Side-chain substitutions in a nanobody designed against antibiotic biosynthesis monooxygenase

The starting design is a 113-residue nanobody modelled against a bacterial antibiotic biosynthesis monooxygenase, lying across a strand, a loop and neighbouring helices. All structures and binding outcomes here are computer predictions, not measurements.

Target: MLGREEEGILMFVVVAKIKAKAGKGDELAEVFKRLVDYVTENEADTLTYICSRSSKNPDEFVFFERYVNEKAFQDHTSSQQFIEMAAAMQGMVEGPVEMDTYQEIAGKF

Starting design: EVQLVESGGGVVQPGGSLRLSCVASRITGSIPGIAWYRQTPGNQRDWLATIFFNGFTFYADSVKGRFTVSRDNAKNTVYLQMNSLRPEDTALYYCRDDSEKYWGQGTLVTVSS

The two are predicted to dock like this:
């Protein structure tokens, strides 16, 4: 109970937006699903890791990520599975990968 | 607020090389990634490359293989190494933290014989 309040107030949030090249959306979605599966099974300090696909443009994706702290995010981006996903993305993305970070202040879970 | 300053532009012959620098002069927040853009008169800014804090890079097809982005986190500096330059690479070059909405002054690269 004690650590939950501090962790919930202090969580490190990342939002990343990714656009696939035309015709690559389904292939990219499969890469992202494999990464989400790995994170779910292996990253205890990644508390939330959701990949969503735009309902209006199937080539657009957003990740919503919650980490116990910034170090947990850095560990996630240094994992072998993340490195493999980033390499697989190189030929599939259109434009810059957009990423913003936030400090969580409240939420319902 | 982050202030990013571009430098290293100049005049170079076709086939030549230049290295641009992007220096963060003040940092008050997290900078997950830095991107390079360029602009010619009358056109929108074109994205060229992005480098993240962990060193991962992504490139536009137009420059992949000729341009390399790198970073030195100890110096808060990102570099754009431009090789095999062509007259079409003549532009004003910018770096930006994509979470910010503002552009700096840029650095001019002119490729001419």

Numbering is sequential along each chain, not an antibody scheme, and residues are the binder's unless marked as the target's. CDR2 supplies most contacts, through F52, F53, N54, F56 and F58. In the framework, W47 rests against target G95 and P96, and D61 forms a salt bridge with target K21.

P32 in CDR1 touches target M99, F52 touches target V97 and M99, and F58 meets target M89, Q90 and V97. What do P32L, F52Y and F58L do to affinity?

Result: Predicted affinity rises greatly, making this variant the running best. L32 extends along target M99, D100 and T101, Y52 adds a hydrogen bond to the target's V97 backbone, and L58 meets target Q90 and V93. A fuller grip on the strand may explain the gain, though no substitution is isolated.

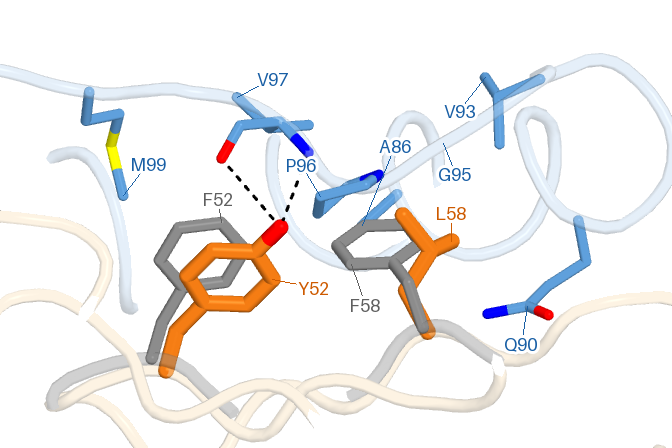
F58L and F52Y near target Q90, V93, V97 and M99, with old side chains gray, new ones orange and target residues blue. Only one of the repeated predictions is pictured each time, with dashes for its possible hydrogen bonds; only those that persist from model to model count as bonds in the text.

Y52 bonds to target V97, F53 lies against target F73 and T77, and D98 in CDR3 sits near the like-charged target E98. How do Y52A, F53Y and D98R affect the favourability of binding?

Result: It falls sharply in the model. No reliable placement emerges, so contacts cannot explain the drop.

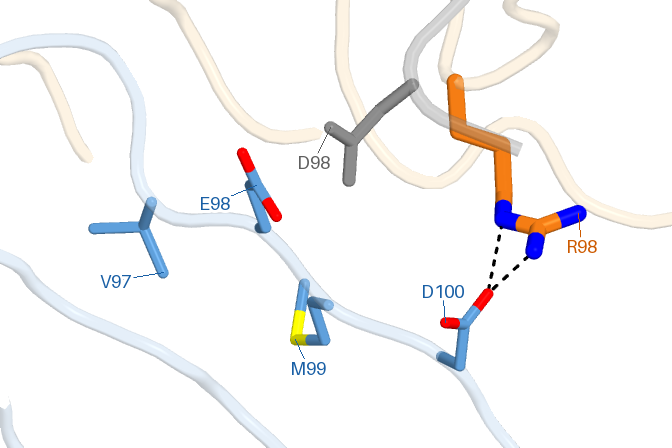
D98R beside target V97, E98, M99 and D100.

Y52 holds target V97 and M99, while K101 in CDR3 pairs with target E98. What happens to affinity with Y52V and K101N?

Result: Predicted affinity is reduced. V52 reaches only target M99, and N101 makes no lasting contact. Losing the hydrogen bond, the salt bridge or both is the likely cost.

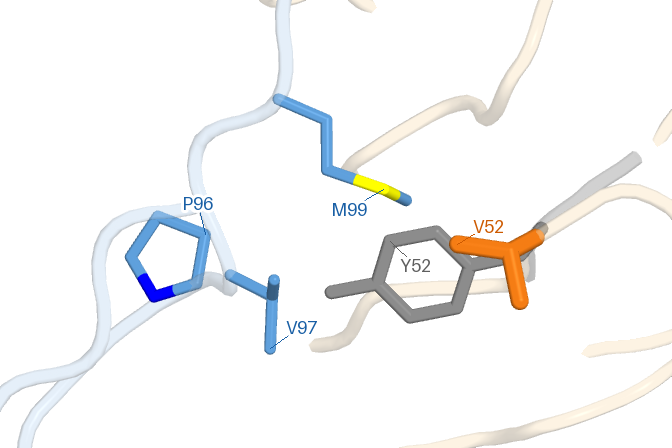
Y52V beside target P96, V97 and M99.

L32 covers target M99 through T101, and T57 grazes target Q90. Up, down or flat: where does binding go with L32T and T57N?

Result: Down, as computed. N57 still grazes target Q90, but T32 only brushes target M99, and several CDR2 contacts disappear as others form. Threonine is probably too short and polar to replace leucine.

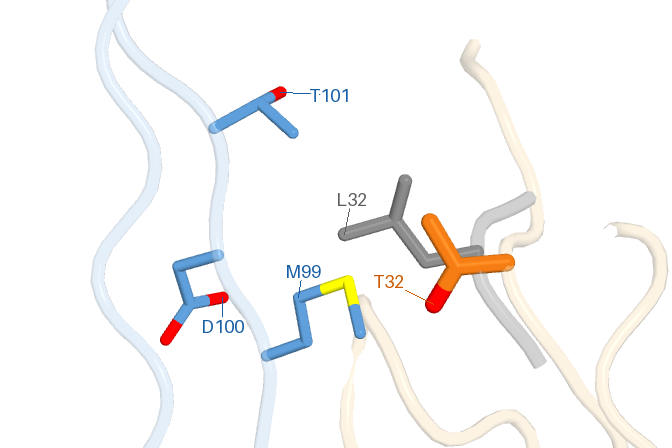
L32T beside target M99, D100 and T101.

L32 spans that same stretch, and the backbone of Y59 hydrogen-bonds to target Q90. What do L32D and Y59F do to affinity?

Result: They lower predicted affinity. F59 keeps the backbone bond, whereas D32 scarcely reaches target T101, suggesting that a short, charged side chain cannot supply leucine's nonpolar packing.

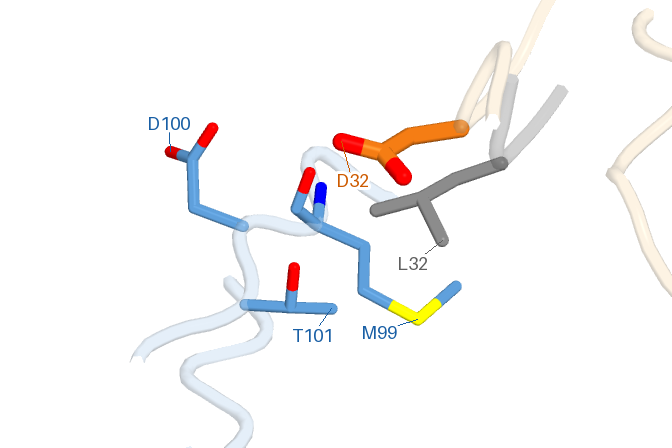
L32D beside target M99, D100 and T101.

S30 in CDR1 grazes target E70, and D98 lies close to target E98. How is the favourability of binding affected by S30R and D98A?

Result: It goes up in the model, and this becomes the running best. R30 forms a salt bridge with target E70, and A98 lightly touches the strand. Added attraction, relief of repulsion or both could be responsible.

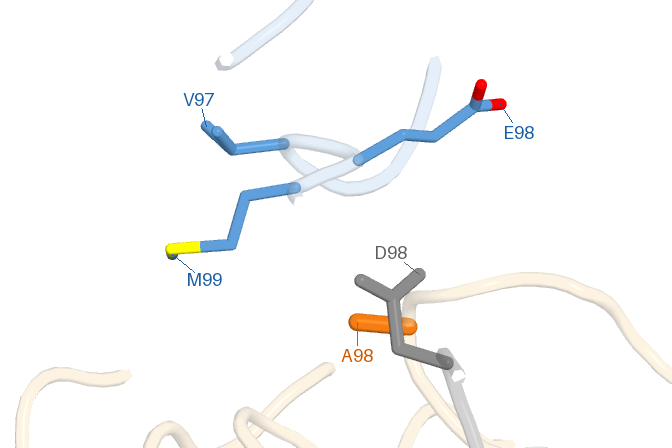
D98A beside target V97, E98 and M99.

L32 and Y52 grip the target from V97 to T101, and S99 in CDR3 brushes target M99 and D100. What happens to affinity with L32H, Y52N and S99Y?

Result: Predicted affinity is greatly reduced. H32 meets target F73 and M99, and Y99 meets target T101, but N52 loses its hold on target V97. Contacts with target V93 and P96 also go, and the losses apparently outweigh the gains.

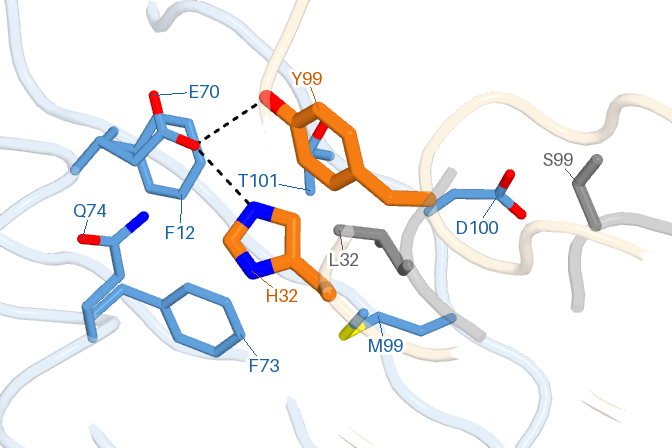
L32H and S99Y near target F73, M99, D100 and T101.

Y52 bonds to target V97, L58 leans on target Q90, and S99 skims the strand. Does binding go up, down or stay flat with Y52L, L58H and S99K?

Result: Far down, by prediction. The model finds no convincing arrangement of the complex, leaving the cause unresolved.

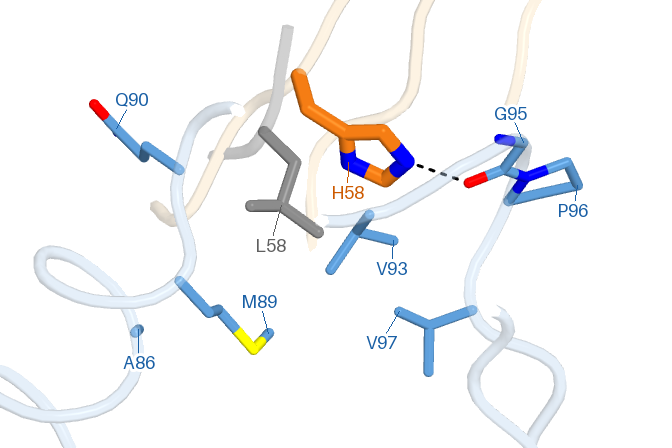
L58H near target M89, Q90 and V93.

Y52 bonds to target V97, F53 contacts target F73 and T77, and A98 grazes the strand. What do Y52F, F53V and A98S do to affinity?

Result: They lower computed affinity. S98 gains a hydrogen bond to the target's M99 backbone, but V53 loses the helix, and F52 keeps its packing without the hydrogen bond. The missing hydroxyl is a plausible contributor.

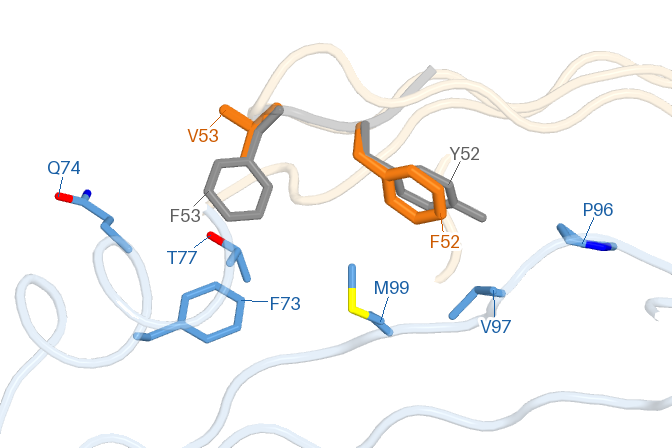
Y52F and F53V near target F73, T77, V97 and M99.

R30 pairs with target E70, Y52 holds target V97 and M99, and A98 brushes the strand. How does the favourability of binding respond to R30W, Y52R and A98S?

Result: It is predicted to fall steeply. Without a dependable model of the complex, no particular contact can be blamed.

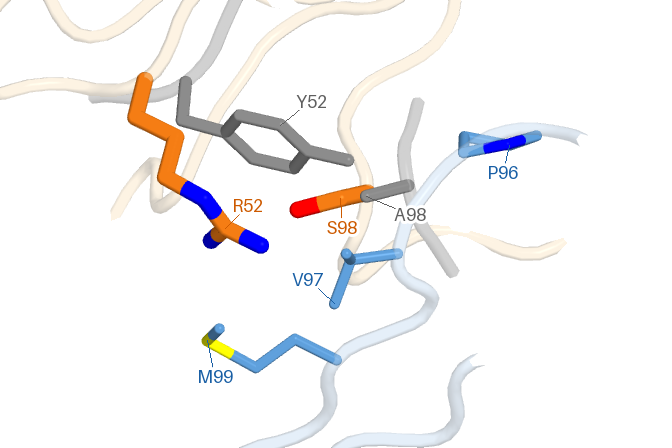
Y52R and A98S near target P96, V97 and M99.

The L58 side chain and Y59 backbone both engage target Q90. Up, down or flat: how do L58G and Y59T affect binding?

Result: Far down, in the model. Neither new residue keeps a stable contact, and W47 loses target V93. Glycine removes the side chain and adds flexibility, which may loosen the whole segment.

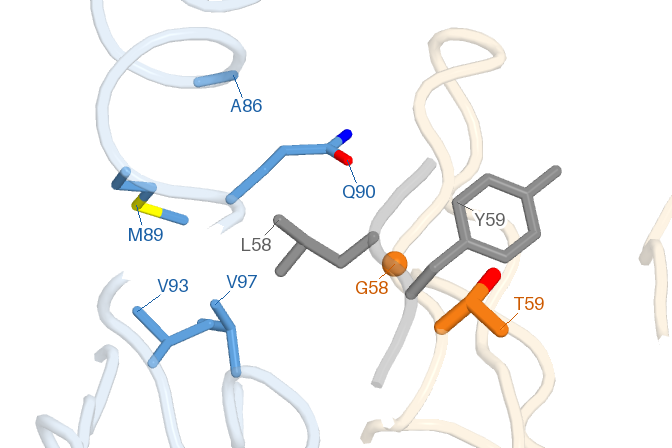
L58G and Y59T near target M89, Q90 and V93.

R30 pairs with target E70, F53 touches target F73 and T77, and E100 in CDR3 has no regular partner. What happens to affinity with R30K, F53V and E100H?

Result: Predicted affinity is about the same, and the running best stands. K30 preserves the salt bridge, V53 loses the helix, and H100 meets target E98. Either F53 contributes little or the new contacts compensate.

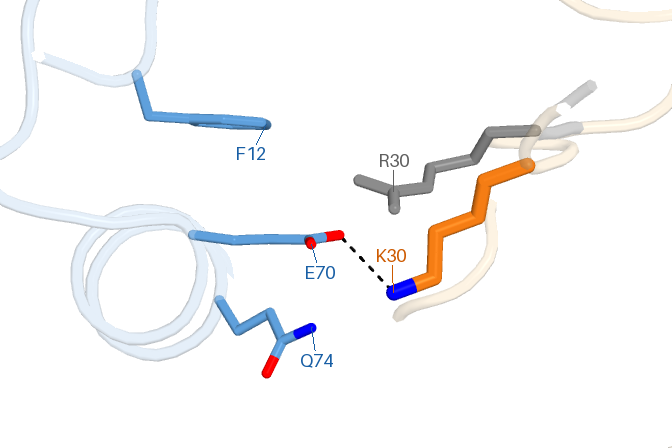
R30K near target F12, E70 and Q74.

R30 still pairs with target E70, and E100 remains unengaged. What do R30I and E100G do to affinity?

Result: They raise predicted affinity, giving a new running best. I30 nestles against target F12 and E70, and G100 makes no persistent contact. Elsewhere, L32 gains target F73, L58 regains target V93, and R96 forms a salt bridge with target E98. Removing a negative charge near the acidic strand may help, as may the added packing.

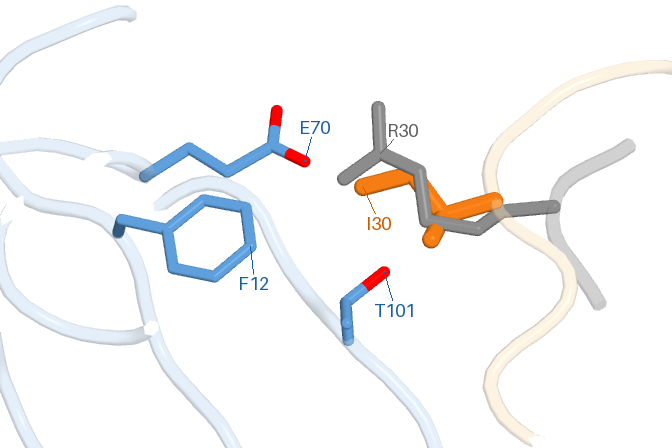
R30I near target F12, E70 and T101.

I30 touches target F12 and E70, and F53 touches target F73 and T77. How is the favourability of binding affected by I30P and F53I?

Result: It is essentially unaffected in the model, and neither substitution is kept. P30 only grazes target T101 and I53 has no stable partner, suggesting that the lost contacts are secondary.

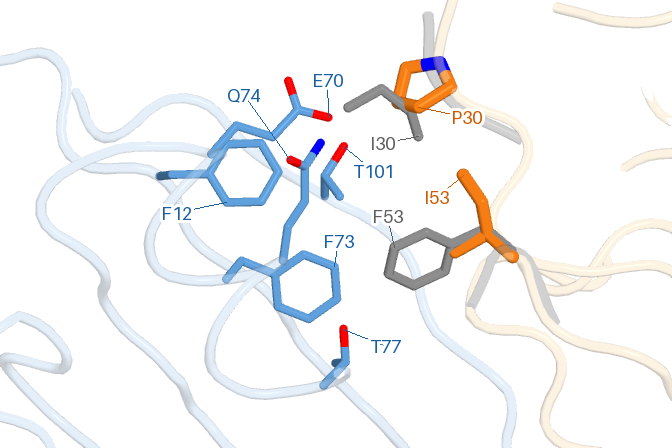
I30P and F53I near target F12, E70, F73 and T77.

The Y59 backbone bonds to target Q90, and R96 in CDR3 pairs with target E98. What happens to affinity with Y59N and R96W?

Result: Predicted affinity is reduced. N59 retains the backbone bond, while W96 lies against target P96 and E98. This packing probably fails to repay the lost salt bridge.

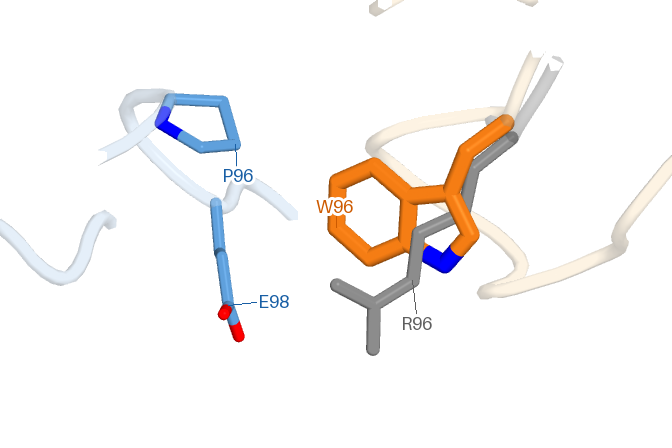
R96W beside target P96 and E98.

I30 contacts target F12 and E70, while the Y59 and A98 backbones bond to target Q90 and M99, respectively. Is binding up, down or flat with I30H, Y59H and A98V?

Result: Roughly flat, as computed, so the running best stays. H30 only brushes target E70, but both hydrogen bonds survive, presumably because they use main-chain atoms.

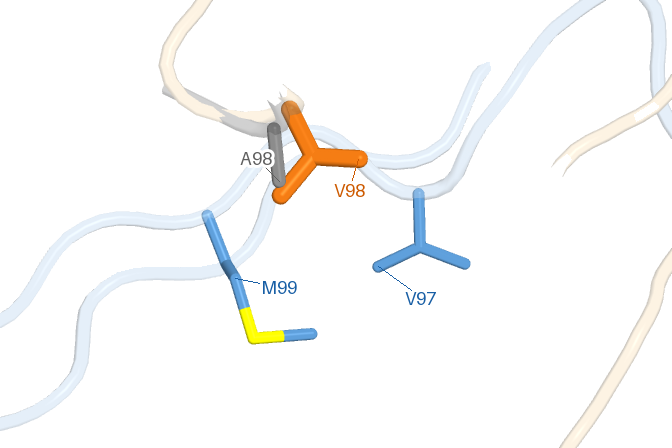
A98V beside target V97 and M99.

L32 touches target F73 and M99 through T101, and L58 touches target Q90 and V93. What do L32N and L58T do to affinity?

Result: They greatly lower predicted affinity. N32 keeps only target M99, T58 keeps only target Q90, and F56 loses target M89. The polar replacements likely weaken both hydrophobic patches.

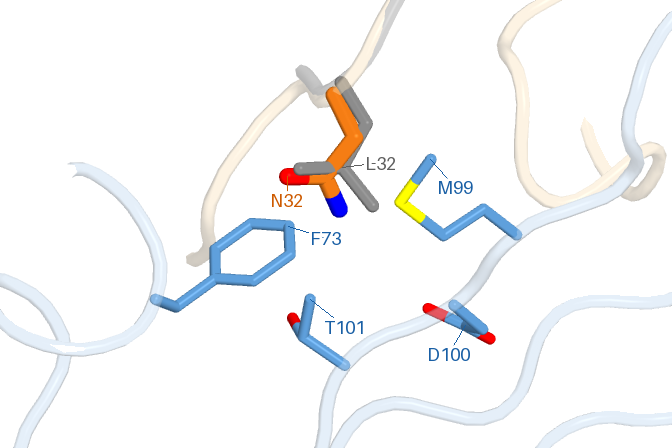
L32N near target F73, M99, D100 and T101.

The best design overall is the R30I and E100G variant, which differs from the start by S30I, P32L, F52Y, F58L, D98A and E100G. It is predicted to bind far better than the start, with a confidently modelled interface.

Final design: EVQLVESGGGVVQPGGSLRLSCVASRITGIILGIAWYRQTPGNQRDWLATIYFNGFTLYADSVKGRFTVSRDNAKNTVYLQMNSLRPEDTALYYCRDASGKYWGQGTLVTVSS

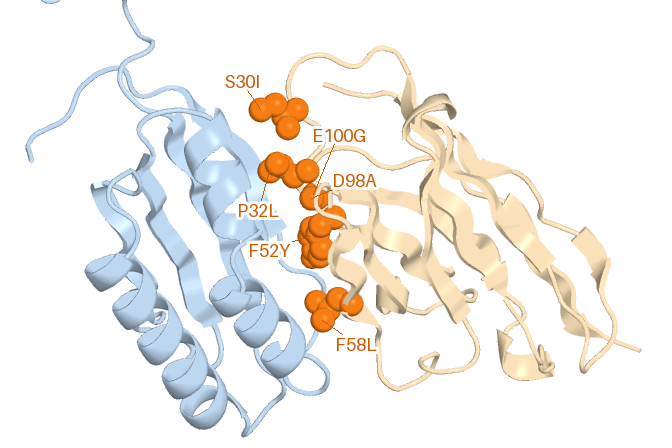
The final complex, with the target pale blue, the binder pale orange and side chains that differ from the start as orange spheres.

Against this target, the predictions favour leucine at binder position 32 to span target F73 and the strand, tyrosine at 52 to pack and hydrogen-bond at target V97, and leucine at 58 against target Q90 and V93. In CDR3, they favour backbone pairing with target M99, uncharged residues at 98 and 100, and positive R96 and K101 opposite target E98 and D100. Positions 30, 53 and 59 appear more tolerant.

Because substitutions come in groups, these preferences are inferences. The predictions argue against polar residues at 32 or 58, glycine at 58, replacing Y52, and giving up the CDR3 salt bridges to the target's acidic strand.